Editing a nanobody against a Sphingomonas MPN domain protein

The starting design is a nanobody that lays its CDR3 loop along a strand of the target, an MPN domain-containing protein from Sphingomonas, and rests CDR2 on a largely nonpolar patch beside it. All structures and binding outcomes here come from computation, and none from measurement.

Target sequence: MVAVAYLDPNRRLLGMRHVAGGRDQVAVSIRRIAADALTFDAVGVVMAHNHPSGDATPSARDLAFTRALAAGLRTLEVVLLDHLVIAGERVTSLRAMGVV

Starting nanobody, numbered sequentially along the chain: EVQLVESGGGVVQPGGSLRLSCAASGFTFSDHTMYWYRQAAGIERELIASIIIFGLASYVDSVKGRFTISRDNSENTMYLQMNSLRAEDTGLYYCASSEPEGGIYRADKISYWGQGTLVTVSS

Modelled complex:
């Protein structure tokens, strides 16, 4: 499951895209996130997804996607504020890891 | 039918605390963004806090650091812990939620409202 939150300059929620599990709904493209950010007139984005395994360690794909997303959004003057990996009660912040 | 039922309102002195609850039914609670609104007399409802499906919260400036929104998906319940209450926090507090459209939850398009629970902060 993936959630992408779109925020105004005061970090108030403007809207959220949510993609439930399943293969054909598992990927959220950078193009879609960018289009949503423009639609909401957002200046900030927070992305979160869960690992049902209970392991909050980001995958290599998580890291690569996060870097590409941050770079893409930056060209639109939108900041990727964080990407959170959630496993039960554990949360890993990719911003805290220096990826964002 | 979706129902949102608030509870926990009451009378409290300035500086006091209250915990509000919102029991939700009629939808998949874990998939919905939830909101707290409040309405003081003579004023339109204002958004004060929101929480998305993974528990990420946002707040208006007037309540940051004093109020904490949370959710328990196993109990289909959202909470608002209100600390350091002030007279200006007096009002009717509403639980609210957005219905998604194509996987999109819009904060400016509330689909469901509770009936409200009254909070009175008086010295």
């Amino acid at each position: 499951m993936v959630a992408v939150a779109y925020l105004d300059p005061n970090r108030r929620l403007l809207g959220m895209r949510h993609v439930a599990g399943g293969r054909d709904q598992v990927a959220v493209s950078i193009r879609r996130i960018a289009a949503d950010a423009l639609t909401f007139d957002a200046v900030g984005v927070v992305m979160a997804h869960n690992h049902p395994s209970g392991d909050a360690t980001p995958s290599a794909r998580d890291l690569a996607f996060t870097r590409a997303l941050a770079a893409g959004l930056r060209t639109l003057e939108v900041v990727l504020l964080d990407h959170l990996v959630i496993a039960g009660e554990r949360v890993t912040s990719l911003r805290a890891m220096g990826v964002v | 039918e979706v129902q949102l039922v608030e509870s926990g309102g009451g009378v409290v002195q300035p500086g006091g605390s209250l915990r509000l609850s919102c029991a939700a039914s009629g939808f998949t609670f874990s998939d919905h963004t939830m909101y707290w609104y409040r309405q003081a007399a003579g004023i339109e409802r204002e958004l004060i806090a929101s929480i998305i499906i993974f528990g990420l919260a946002s707040y208006v400036d007037s309540v940051k650091g004093r109020f904490t929104i949370s959710r328990d998906n196993s109990e289909n319940t959202m909470y608002l812990q209100m600390n350091s209450l002030r007279a200006e926090d007096t009002g009717l507090y509403y639980c609210a939620s957005s219905e998604p459209e194509g996987g999109i939850y819009r904060a400016d398009k509330i689909s469901y409202w509770g009936q409200g629970t009254l909070v009175t902060v008086s010295s």

In CDR3, G103, Y105 and A107 form backbone-to-backbone hydrogen bonds with target H18, M16 and L14, respectively. In CDR2, I52, I53 and F54 cover target residues including M1, A3, L13 and M16.

What happens with A107I, in CDR3? Predicted binding is weaker. The alanine both touches and hydrogen-bonds to target L14, whereas the isoleucine candidate cannot be placed reliably. A branched side chain may be too bulky where the backbones run so close.

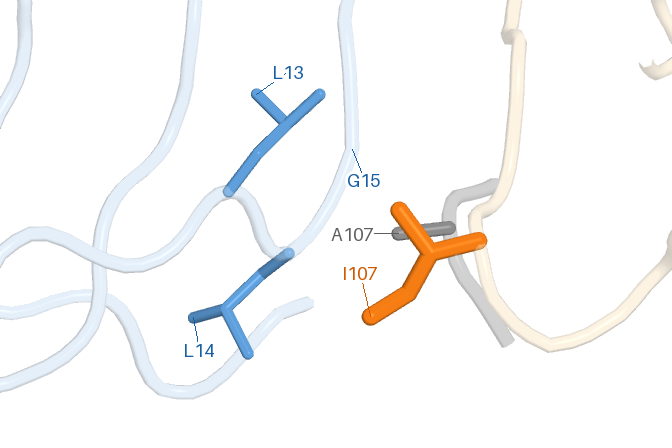
A107I is shown with target L13, L14 and G15, with the old side chain in gray, the new in orange and target residues in blue. Dashes in these pictures mark polar contacts in a single prediction; a bond that most other predictions lack is treated as absent in the text.

How does D31L fare in CDR1? Predicted affinity decreases. The aspartate lies against target H18 and hydrogen-bonds to it through its backbone. With leucine the binding position is uncertain, but a polar partner may suit this histidine better.

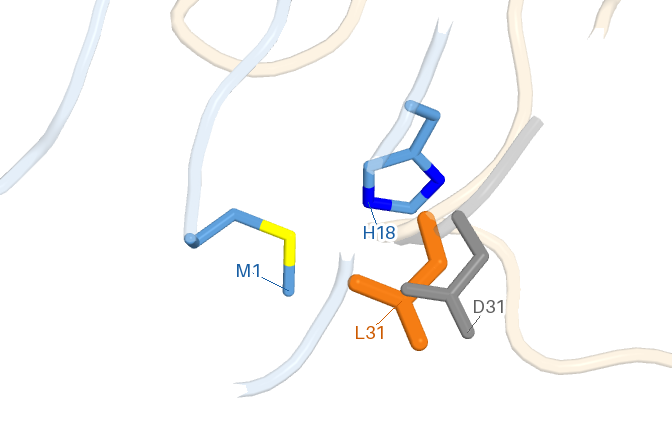
D31L is shown with target M1 and H18.

What does Y105P do in CDR3? It is predicted to weaken binding greatly. The tyrosine contacts target M16 and H18 and pairs with the M16 backbone, while proline yields no dependable complex. Proline lacks an amide hydrogen and restricts the backbone, so it probably disrupts the pairing as well as removing the aromatic ring.

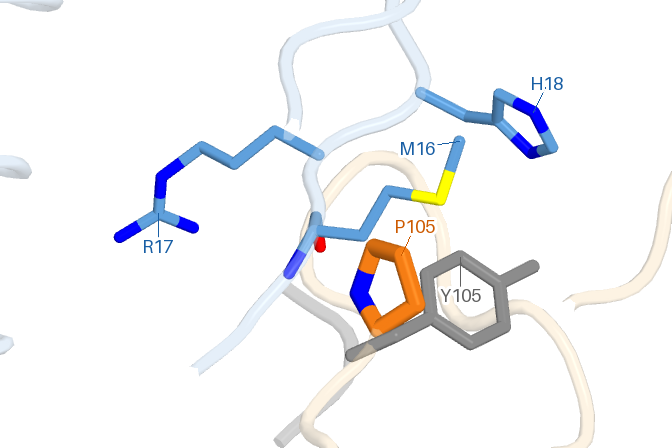
Y105P is shown with target M16, R17 and H18.

Does L56I, in CDR2, make a difference? Predicted binding is about the same, and the edit is not kept. Leucine only grazes target V46, while isoleucine rests on target L84, and binder I53 loses contact with target M16. The gain and loss may cancel.

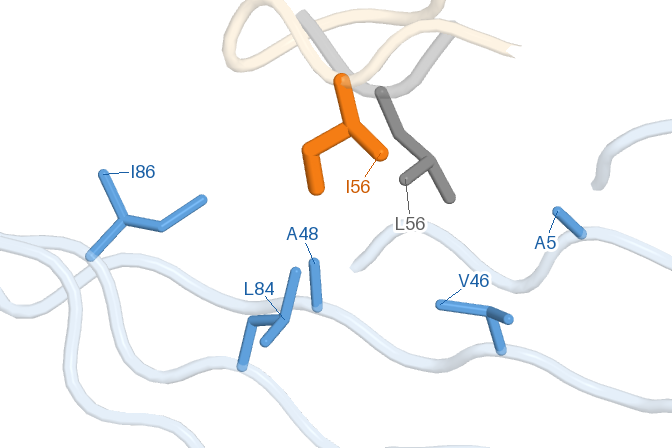
L56I is shown with target V46, L84 and I86.

What about S58R, in the same loop? Predicted affinity decreases sharply. The serine brushes target R11, R12 and L13, and the arginine candidate has no clear placement. A long, positive side chain beside two target arginines could bring both crowding and repulsion.

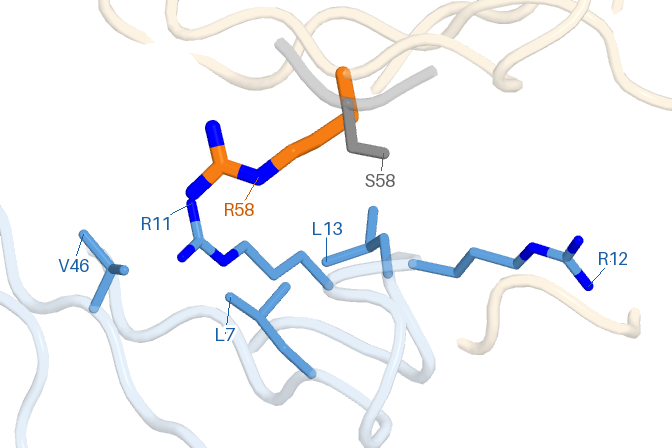
S58R is shown with target R11, R12 and L13.

And the opposite charge, S58D? Predicted binding is weaker here too, and the complex is again uncertain. Aspartate might be expected to attract those arginines, so repulsion alone cannot explain both results. The site seems to prefer a small, neutral residue.

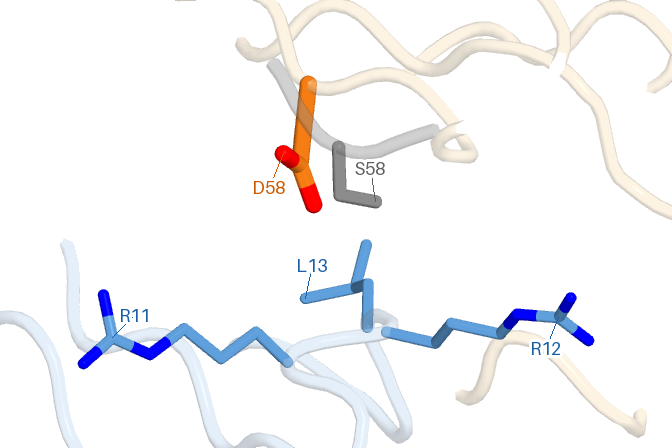
S58D is shown with target R11, R12 and L13.

Where does R106Y lead, in CDR3? It is predicted to weaken binding. The arginine lies against target F40, and tyrosine leaves the nanobody's position unresolved. An attraction between the positive charge and the aromatic ring may be what is lost.

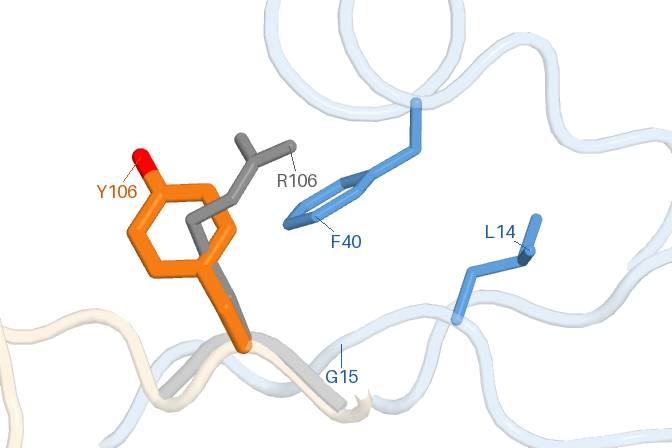
R106Y is shown with target L14, G15 and F40.

How does CDR2 respond to I53H? Predicted affinity decreases. Histidine keeps the isoleucine's contacts with target M1, A3, M16 and H18 and adds a hydrogen bond to H18, while binder F54 loses touch with target H49. The new bond may not repay the cost of putting a polar ring among mostly nonpolar neighbors.

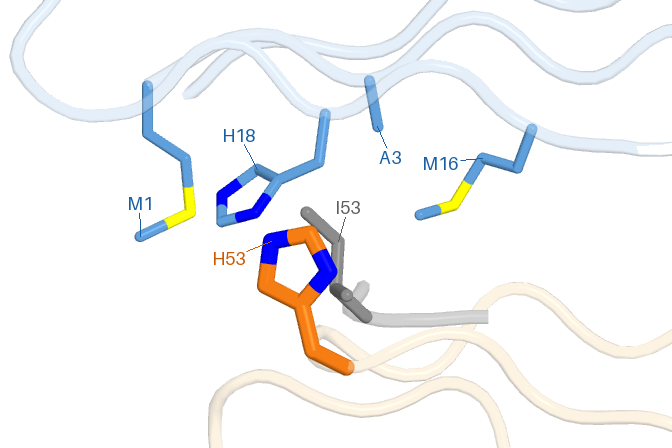
I53H is shown with target M1, A3, M16 and H18.

What comes of F54V, next door? Predicted binding is weaker. The phenylalanine spans target M1, A3, A48, H49, N50 and I86, and with valine no convincing arrangement emerges. Valine is also hydrophobic, but probably too short to cover this patch.

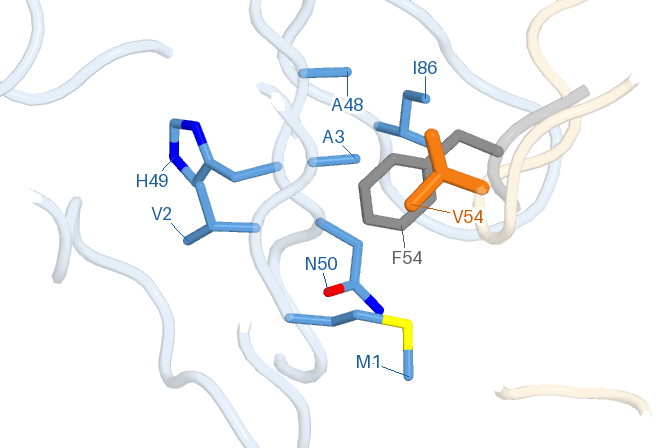
F54V is shown with target M1, A3, A48 and I86.

What is the effect of L56D? Predicted binding is far weaker. Although leucine only skims target V46, the aspartate candidate has no trustworthy fit. Since isoleucine is tolerated, the likely trouble is a charge against a hydrophobic surface.

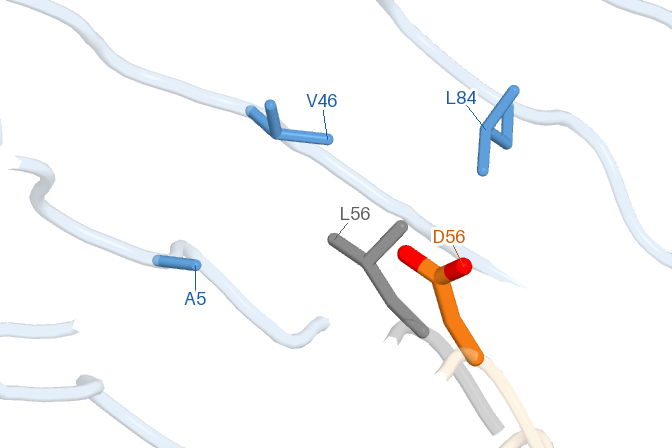
L56D is shown with target A5, V46 and L84.

How does T33V, in CDR1, compare with the still unchanged starting design? Predicted affinity increases, making this the best design so far. Threonine sits at the edge of contact with target L13 and M16, whereas valine settles against M16. Replacing a hydroxyl with a methyl preserves the shape and plausibly gives the methionine a better nonpolar partner.

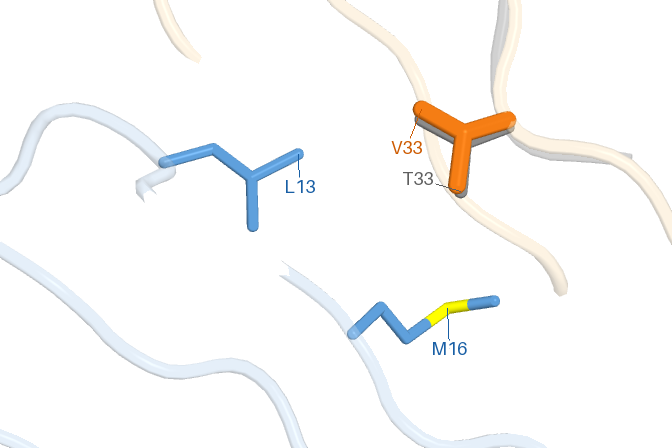
T33V is shown with target L13 and M16.

With T33V carried forward, what does S111D do in CDR3? Predicted binding is essentially unchanged, so the edit is dropped. Neither residue makes lasting contact with the target. Binder Y105 regains a contact with target H18 seen in the starting design, with no evident benefit.

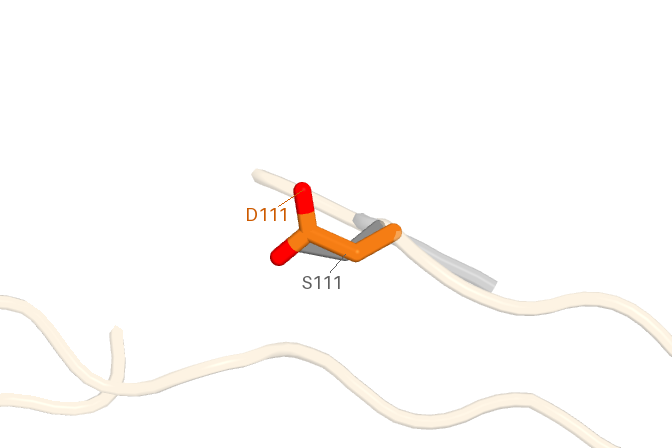
S111D is shown with no target residue near enough to draw.

And S98N, also in CDR3? It is predicted to strengthen binding, and joins T33V in the best design so far. Neither serine nor asparagine steadily touches the target, but contacts shift in CDR2. Binder L56 trades target L84 for V46, and binder S58 now leans on target R12 and hydrogen-bonds to the backbone of target L13. The effect may be indirect, through loop shape, though the contacts do not show how.

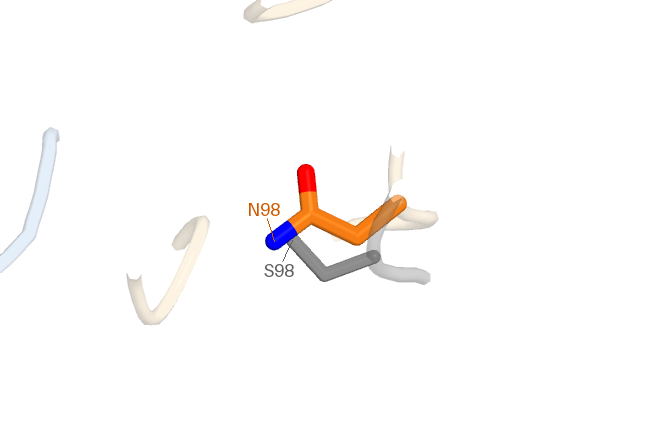
S98N is shown with no target residue near enough to draw.

What happens when Y105V is added? Predicted affinity decreases, and the tyrosine stays. Valine keeps the backbone pairing and contact with target M16 but no longer reaches H18. Binder A107 gains contact with target L13, yet binder I104 leaves target F40, and the hydrogen bonds from binder S58 to target L13 and binder G102 to target R17 disappear. The ring thus seems to help seat the wider interface.

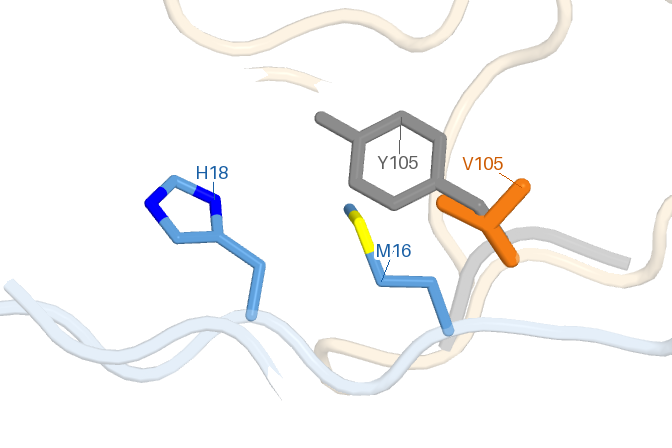
Y105V is shown with target M16 and H18.

How does I53P fare in CDR2? Predicted binding is stronger, and this candidate becomes the best design so far. At this stage the isoleucine touches target A3, M16 and H18. Proline keeps only M16, but the side chain of binder D31 gains a hydrogen bond to target H18. Unlike histidine, proline is compact and nonpolar, and it may steady the loop or make room for that bond.

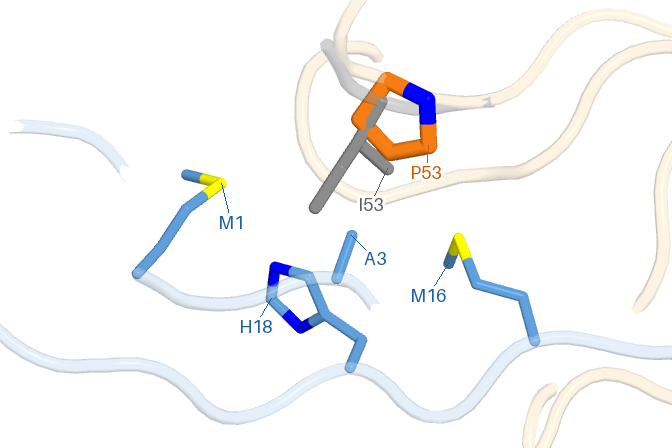
I53P is shown with target M1, A3, M16 and H18.

What does I104V change in CDR3? Predicted affinity holds about level, and the edit is not adopted. Valine meets target R17 and F40 as isoleucine does, suggesting that the extra carbon contributes little.

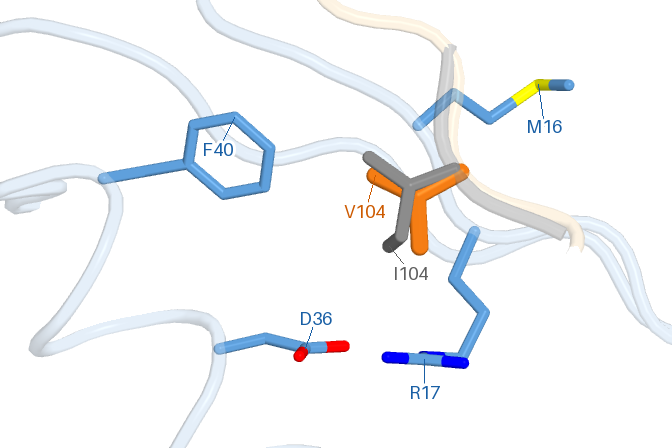
I104V is shown with target M16, R17, D36 and F40.

The best design overall carries T33V, I53P and S98N. Its predicted binding is far stronger than that of the starting design, and its interface is modelled with confidence.

Final nanobody: EVQLVESGGGVVQPGGSLRLSCAASGFTFSDHVMYWYRQAAGIERELIASIIPFGLASYVDSVKGRFTISRDNSENTMYLQMNSLRAEDTGLYYCASNEPEGGIYRADKISYWGQGTLVTVSS

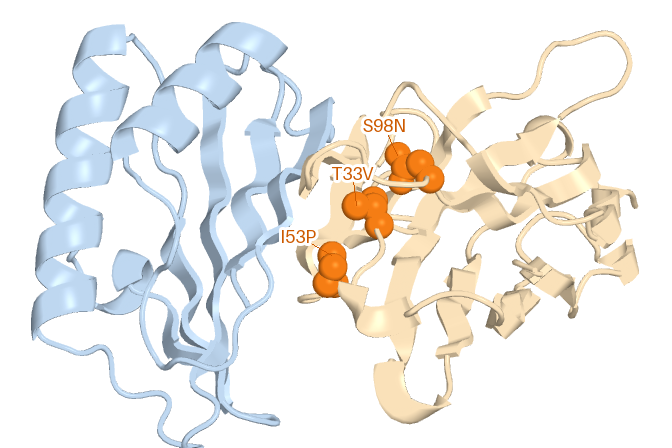
The final complex is shown with the target in pale blue, the binder in pale orange and the side chains that differ from the start as orange spheres.

Against this target, the predictions favor a binder whose CDR3 backbone pairs with target L14, M16 and H18. Along that loop they favor an aromatic Y105 over target M16 and H18, a small A107, and, against target F40, R106 together with isoleucine or valine at 104. On the neighboring nonpolar patch, they favor the binder's large F54 ring, compact V33 and P53 against target M16, and leucine or isoleucine at 56. The preferred polar residues on the binder are D31 for target H18, a small, neutral S58 for the target L13 backbone, and N98, which appears to act indirectly.

The predictions argue against charge at binder positions 56 and 58, proline at 105 within the paired strand, and valine in place of the rings at 54 and 105. They also disfavor a bulky isoleucine at 107, histidine at 53, and trading the charges at 31 and 106 for leucine and tyrosine, respectively.